The target is a PWWP domain-containing protein: MEPLQLVWAKCRGYPWYPALIIDPKMPKGFIYNGVPLPVPPQDVLNLKKNYSHEPILYLVLFFDVKRTWQWLPPNKLELLGIDKAVDQAKMVESRKPTERKAVKKAFGDAMQFRKQVDGGK

The starting binder is a nanobody, numbered sequentially along its chain: EVQLVESGGGLVQPGRSLTLSCAASGSISDDDAMGWYRQAPGKQRELVAAIGLDNTYYADSVKGRFTISRDNAKNSIYLQMNSLRPEDTALYYCARMDVFRLLYIYWGQGTQVTVSS

Predicted structure:
Amino acid sequence: MEPLQLVWAKCRGYPWYPALIIDPKMPKGFIYNGVPLPVPPQDVLNLKKNYSHEPILYLVLFFDVKRTWQWLPPNKLELLGIDKAVDQAKMVESRKPTERKAVKKAFGDAMQFRKQVDGGK
Amino acid sequence: EVQLVESGGGLVQPGRSLTLSCAASGSISDDDAMGWYRQAPGKQRELVAAIGLDNTYYADSVKGRFTISRDNAKNSIYLQMNSLRPEDTALYYCARMDVFRLLYIYWGQGTQVTVSS
């Protein structure tokens, strides 16, 4: 998995949710294909030490309304926007209508990001 | 709350130049990205140029003709538009791109640029 790949990310007690892998060492204020890359707050970077037992960690930024940050191991991540059947299954997985709506909106935001970055448009 | 006010639009002949200005009320952080979008009738709003801390971005359609710049002391960005073409006709929006919330953009009201004989 690489920075700027779109993923389904899983936190305990939440559905699989659209997110973006971020390089925690990215320079501040950098514009990638017309999109300013998010700057992880220092307190988020400091939280990595709380996961010292994980051999590999990725920093992700969720496409929720607040744009929440999380450190996650690879087994909590799956590629997003590759297999339509996988994506559809995750968008309808939650039994809560509000969560399904939030996941679907976040998926739309993820696809908007891909369109802008990949299209160079 | 940030307010963005664009100016400098107008009617010009093809091949001429215009400079757009955008003043922000409040402080523009050196960390914030700012840019210019445009929307022609019947088309989606598209990014024209953006300026970050260390780099700039230009859409292919304007590369070599348009130049974005920033003056942090004046809380302003500018778009120098040279060699204007009829397809540059659009409503041009100043934008502040939230550095923490990806894809969150704060818009100005827009300034009309019309390129016509």

The structures and binding effects described here may be plausible, but all are computed rather than measured.

Round 1 pairs F100→L with L103→Y, and this binder is predicted to grip the target worse than the starting one. Both positions lie in CDR3, the nanobody's third binding loop. F100 only grazes the target's V39 and R67, while L103 rests against Q112 and F113 on a target helix. Tyrosine may be too bulky there, but the variant cannot be placed reliably on the target, and neither mutation can be blamed alone. The starting sequence remains the working design.

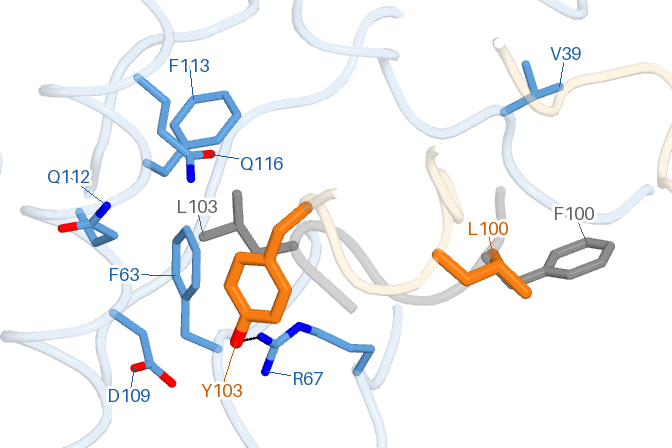
F100→L and L103→Y near target V39, R67, Q112 and F113, with old side chains in gray, new ones in orange and target residues in blue. The close-ups each come from a single predicted structure, whose polar contacts are dashed; the text goes by what most predictions agree on, which may be fewer bonds.

Round 2 compares L102→I with the working design, and its predicted binding is worse. This CDR3 leucine nestles among the target's hydrophobic P38, F63 and F113, and its backbone hydrogen-bonds to target R67. Isoleucine is the same size but branches closer to the backbone, which may fit poorly in this version of the interface. There is no trustworthy model of the complex to check that against. Leucine stays.

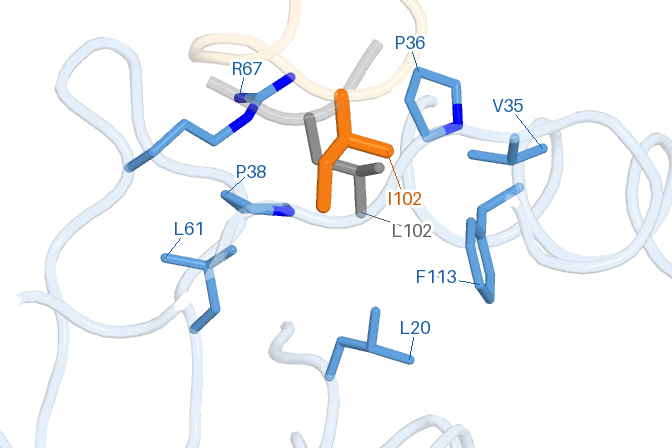
L102→I among target P38, L61, R67 and F113.

The short version for round 3, V99→A in CDR3: better binding is expected. Valine lies against target V39 and shares a backbone hydrogen bond with it, whereas alanine touches target P36 instead. In CDR2, the binder's D54 gains contact with target P27 and F30 and a backbone hydrogen bond to G29, while losses include the salt bridge from binder D31 to target K28. The smaller side chain may let the whole nanobody settle differently. A99 enters the working design.

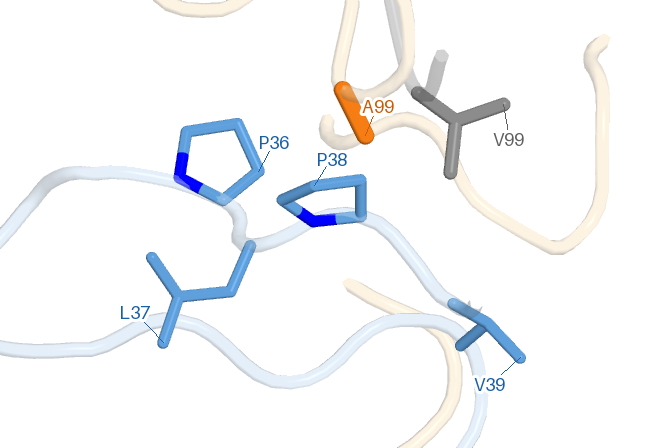
V99→A beside target P36, L37, P38 and V39.

With D54→G in round 4, the modelled binder appears to hold the target far less tightly. The mutation removes the CDR2 side chain that now meets target P27 and F30. Glycine could still make the backbone bond to target G29, but its flexibility may unsettle the loop. That is only an inference, since the new binding position is uncertain. D54 is retained.

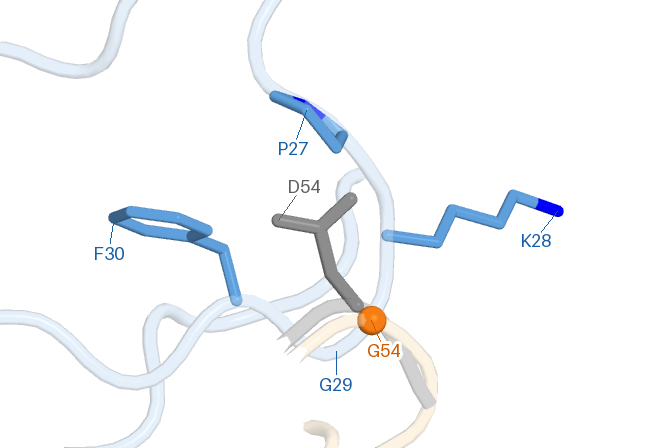
D54→G next to target P27, K28, G29 and F30.

Round 5 brings G52→F, and according to the prediction it binds better than the working design. Glycine at this CDR2 position hardly reaches target G29 and I31. The phenylalanine ring lies against both and extends to target P36, probably covering nonpolar surface that glycine leaves open. Nearby, the hydrogen bond to target G29 from the binder's L53 gives way to one from N55, and framework Q44 gains a hydrogen bond to target K115. F52 is carried forward.

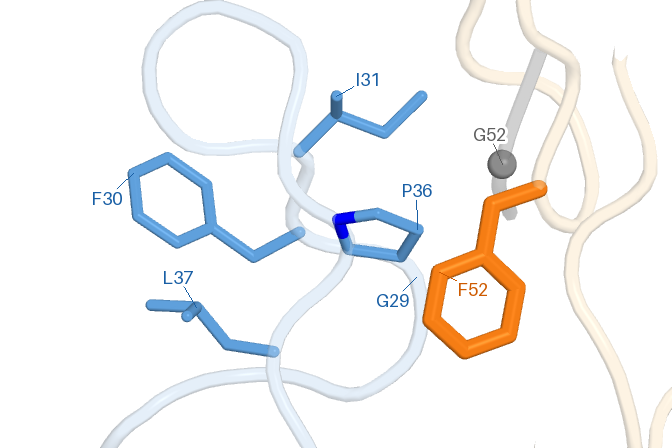
G52→F with target G29, F30, I31 and P36.

Round 6 changes the CDR2 neighbors N55→G and T56→F, and the predicted grip is far worse. Glycine cannot supply the asparagine's hydrogen bond to the backbone of target G29, and phenylalanine, like threonine before it, only skims target I31. The bond from binder Q44 to target K115 also disappears. Losing a polar anchor while adding idle bulk could explain the drop, though the two mutations are not separated here. Both are discarded.

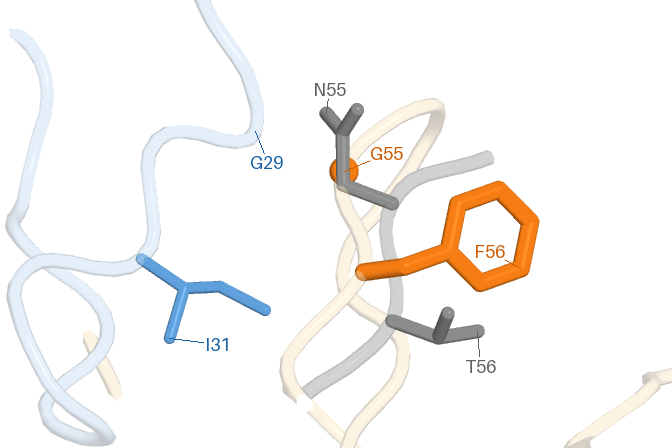
N55→G and T56→F near target G29 and I31.

In round 7, the variant with A99→V and L102→I is weighed against the working design, and its computed binding comes out better. A99 by now only brushes target P38, whereas valine presses against P36 and P38. Isoleucine keeps leucine's contacts with target L61 and F63 and the backbone bond to R67, but gives up P38 and F113. The binder's L103 also reaches target D109.

Both mutations join the working design, which now differs from the round 2 variant only by F52. That ring in CDR2 may change which side chains suit CDR3.

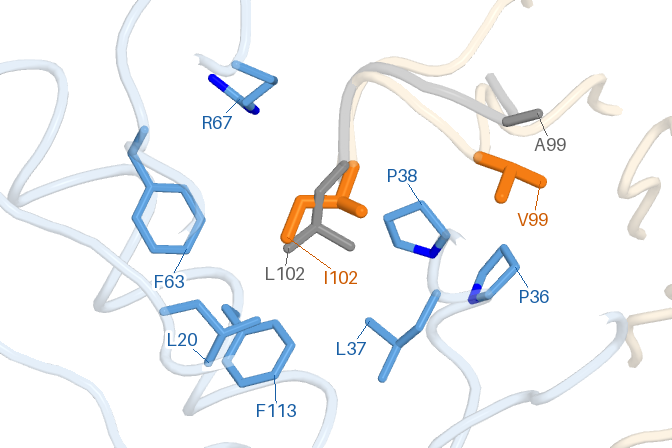
A99→V and L102→I amid target P36, P38, F63, R67 and F113.

For round 8, A33→G with V99→L, the forecast in brief is much worse binding. In CDR1, glycine lacks the methyl group that alanine sets against target P36. Leucine at 99 makes a backbone hydrogen bond to target R67 but abandons valine's contacts with P36 and P38, and binder D31 loses its salt bridge to target K28, which the working design has regained. Both mutations loosen the fit around the target's prolines, so either could be responsible. Neither is kept.

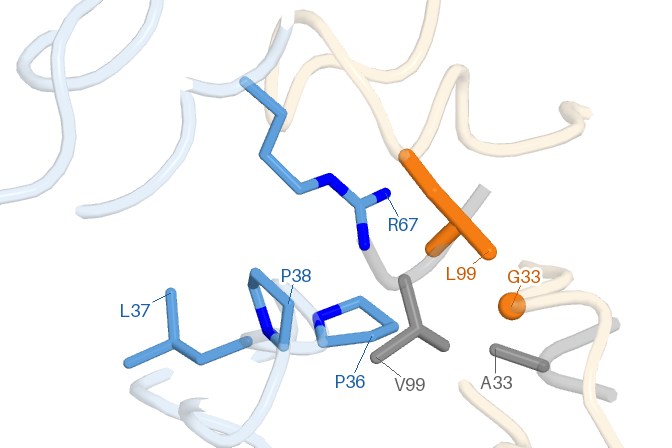
A33→G and V99→L with target P36, L37, P38 and R67.

Round 9 combines D31→I and F52→R, and in the model the binder appears to attach far less tightly. Isoleucine in CDR1 cannot replace aspartate's charge pairing with target K28. Arginine puts a positive charge where the phenylalanine ring covers target G29, I31 and P36. Either looks chemically unfavorable, but no dependable structure emerges to show what happens. The working design is unchanged.

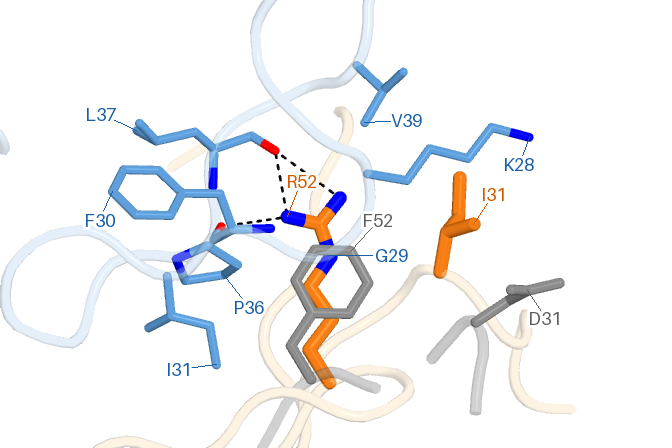
D31→I and F52→R near target K28, G29, I31 and P36.

Round 10 tries L53→Q with F100→I, and the prediction has it binding about as well as the working design. In CDR2, glutamine lies along target K28 and G29 much as leucine does. In CDR3, isoleucine loses phenylalanine's contact with target P41 and only grazes L61 and R67, while binder Y104 drops its hydrogen bond to target V65. Both mutated positions seem tolerant, unless their effects cancel. The pair is not adopted.

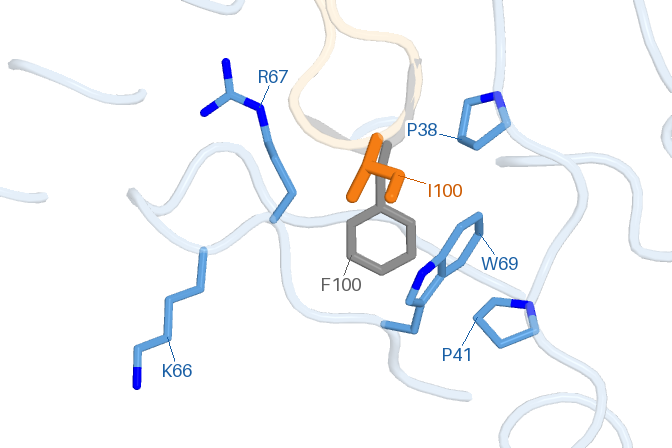
F100→I beside target P38, P41, K66, R67 and W69.

With F52→Y and F100→D in round 11, the binder is expected to grip the target better. Tyrosine preserves the ring's contacts with target G29, I31 and P36. Aspartate gives up target P41 and has only glancing contact with P38, L61 and R67. The contacts do not explain the gain. A negative charge near target R67 could help, as could the added hydroxyl at binder position 52, but neither is tested alone. Both go into the working design.

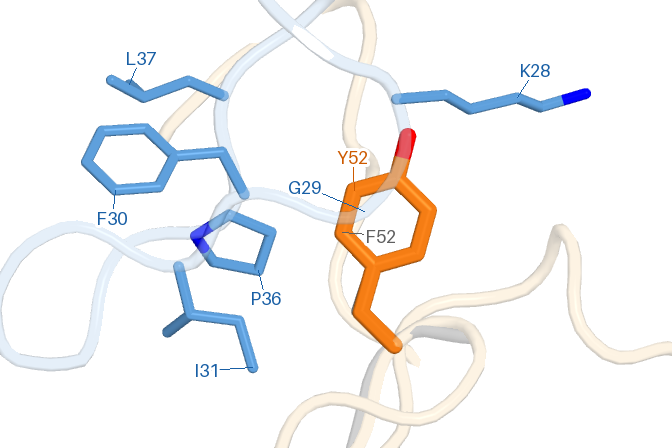
F52→Y with target G29, F30, I31, P36 and L37.

Round 12 sets N55→M against the working design, and its modelled binding is judged worse. Methionine lies against target F30 and I31, but it has no amide to donate asparagine's hydrogen bond to the backbone of target G29. Together with round 6, this suggests that the polar link is worth more here than extra hydrophobic contact. N55 stays.

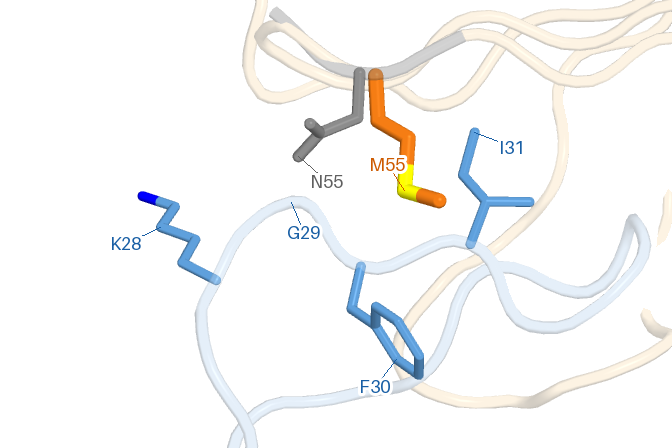
N55→M alongside target K28, G29, F30 and I31.

Round 13 is I102→T, and the short answer is far worse predicted binding. Threonine retains the backbone bond to target R67 but loses the contacts that isoleucine currently makes with target P38, L61 and F63. Binder Y104 also loses its bond to target V65. Threonine branches like isoleucine but is smaller and polar, so this patch probably needs hydrophobic bulk. I102 remains.

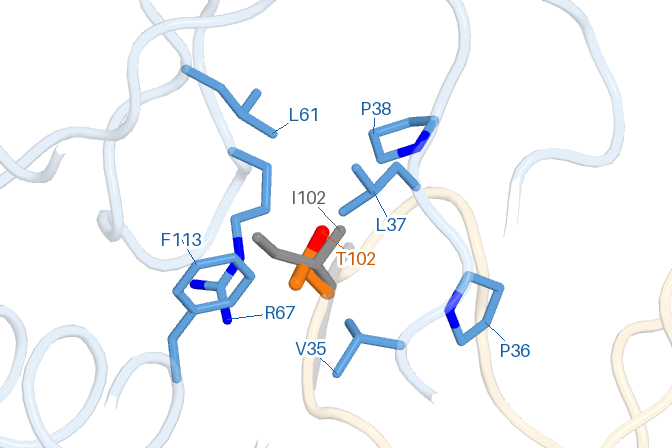
I102→T among target P36, P38, L61, R67 and F113.

With A33→G and L103→A in round 14, the computed complex appears much less tight. Glycine again all but lets go of target P36. Alanine at 103 still touches target Q112 and F113 and adds a backbone hydrogen bond to Q116, but falls short of D109. Next door, binder I102 slips away from target P38 and L61. New contacts elsewhere apparently cannot make up for the trimmed side chains, though each mutation's share is unknown. Both are set aside.

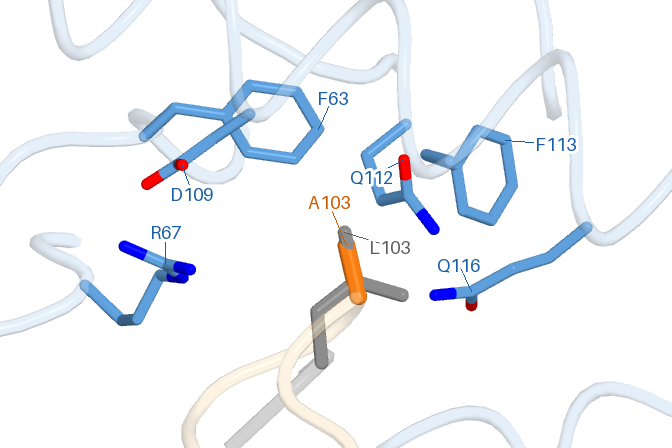
L103→A facing target D109, Q112, F113 and Q116.

In round 15, the Y104→D variant is predicted to bind worse than the working design. This CDR3 tyrosine leans on target R67 and hydrogen-bonds to the backbone of V65. Aspartate trades those interactions for a salt bridge with R67. The binder's R101 takes over bonding to target V65, while I102 loses touch with target F63. A charge pair has to pay for shedding water, and here it seems to offer less than the ring and hydroxyl. Y104 is kept.

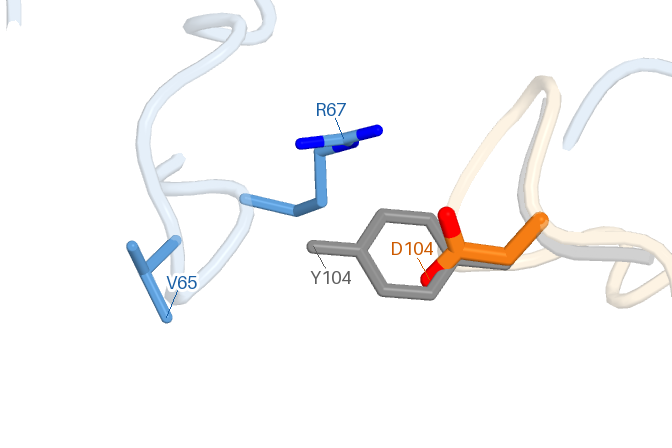
Y104→D next to target V65 and R67.

Round 16 makes L53→A, and the predicted grip is about the same. Alanine scarcely reaches target K28 and G29, which leucine rests against. The binder's Y52, however, picks up target K28 and F30, and its N55 moves against target G29. These neighbors may compensate, in keeping with the tolerance seen in round 10. The working design keeps L53.

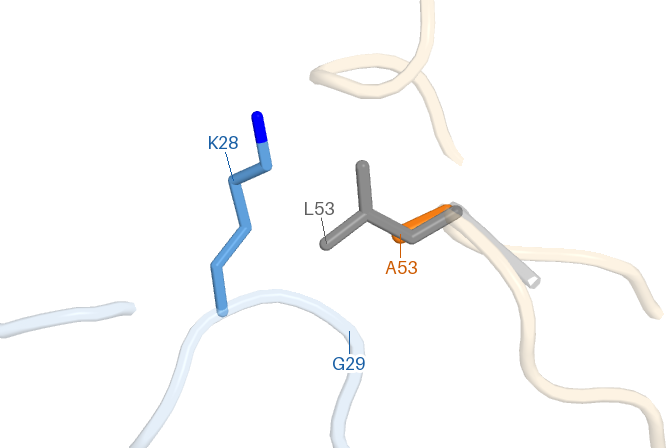
L53→A beside target K28 and G29.

Round 17 compares T56→M with the working design, and their computed binding is roughly equivalent. Threonine and methionine alike only brush target I31, so the longer CDR2 side chain seems to find nothing more to hold. T56 stays.

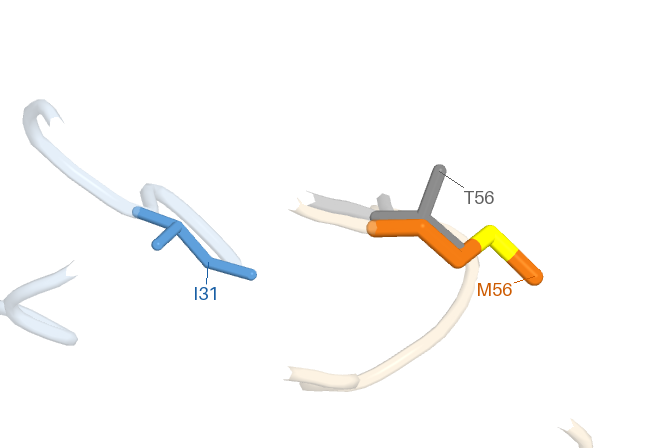
T56→M near target I31.

The best design overall is the one from round 11. It differs from the start by G52→Y, F100→D and L102→I, and it is predicted to bind far better, with a confidently modelled interface.

Its sequence is: EVQLVESGGGLVQPGRSLTLSCAASGSISDDDAMGWYRQAPGKQRELVAAIYLDNTYYADSVKGRFTISRDNAKNSIYLQMNSLRPEDTALYYCARMDVDRILYIYWGQGTQVTVSS

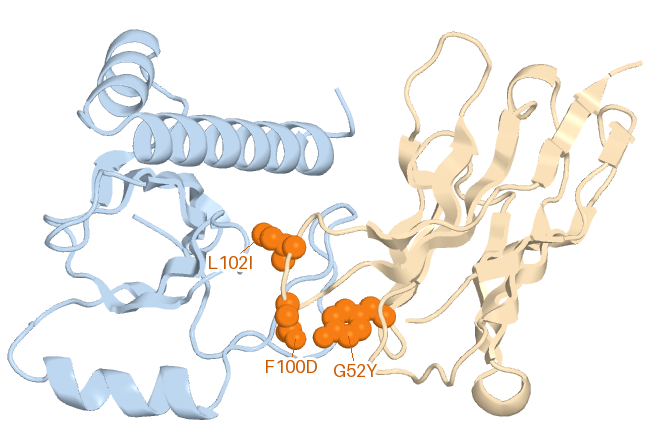
The whole final complex, with the target in pale blue, the binder in pale orange and side chains that differ from the start as orange spheres.

The predictions favor a binder that covers the target's loop from K28 to P38 with closely fitting side chains and a few polar anchors. Binder position 52 does best with an aromatic ring over target G29, I31 and P36. The binder's A33 and M97 also meet that proline, while its Y57 and framework L47 flank target G34. The polar anchors are an acid at 31 for target K28 and an amide at 55 for the backbone of target G29, with framework Q44 reaching K115 on the target helix.

In CDR3, the predictions favor a substantial hydrophobic side chain at 102 against target P38, L61 and F63, leucine at 103 along the helix, and tyrosine at 104 for target V65 and R67. The choice between alanine and valine at 99, or leucine and isoleucine at 102, seems to depend on the surrounding sequence. Binder positions 53, 56 and 100 look more forgiving, each accepting at least one replacement without an apparent cost.

The changes to avoid are those that make 102 small and polar, put glycine at 54, or exchange the hydrogen bonds of N55 and Y104 for hydrophobic contact or a salt bridge. Glycine at 33 or 55, leucine at 99, replacements for L103, and isoleucine at 31 with arginine at 52 are also suspect, although their poorer predicted binding is seen only in paired mutations.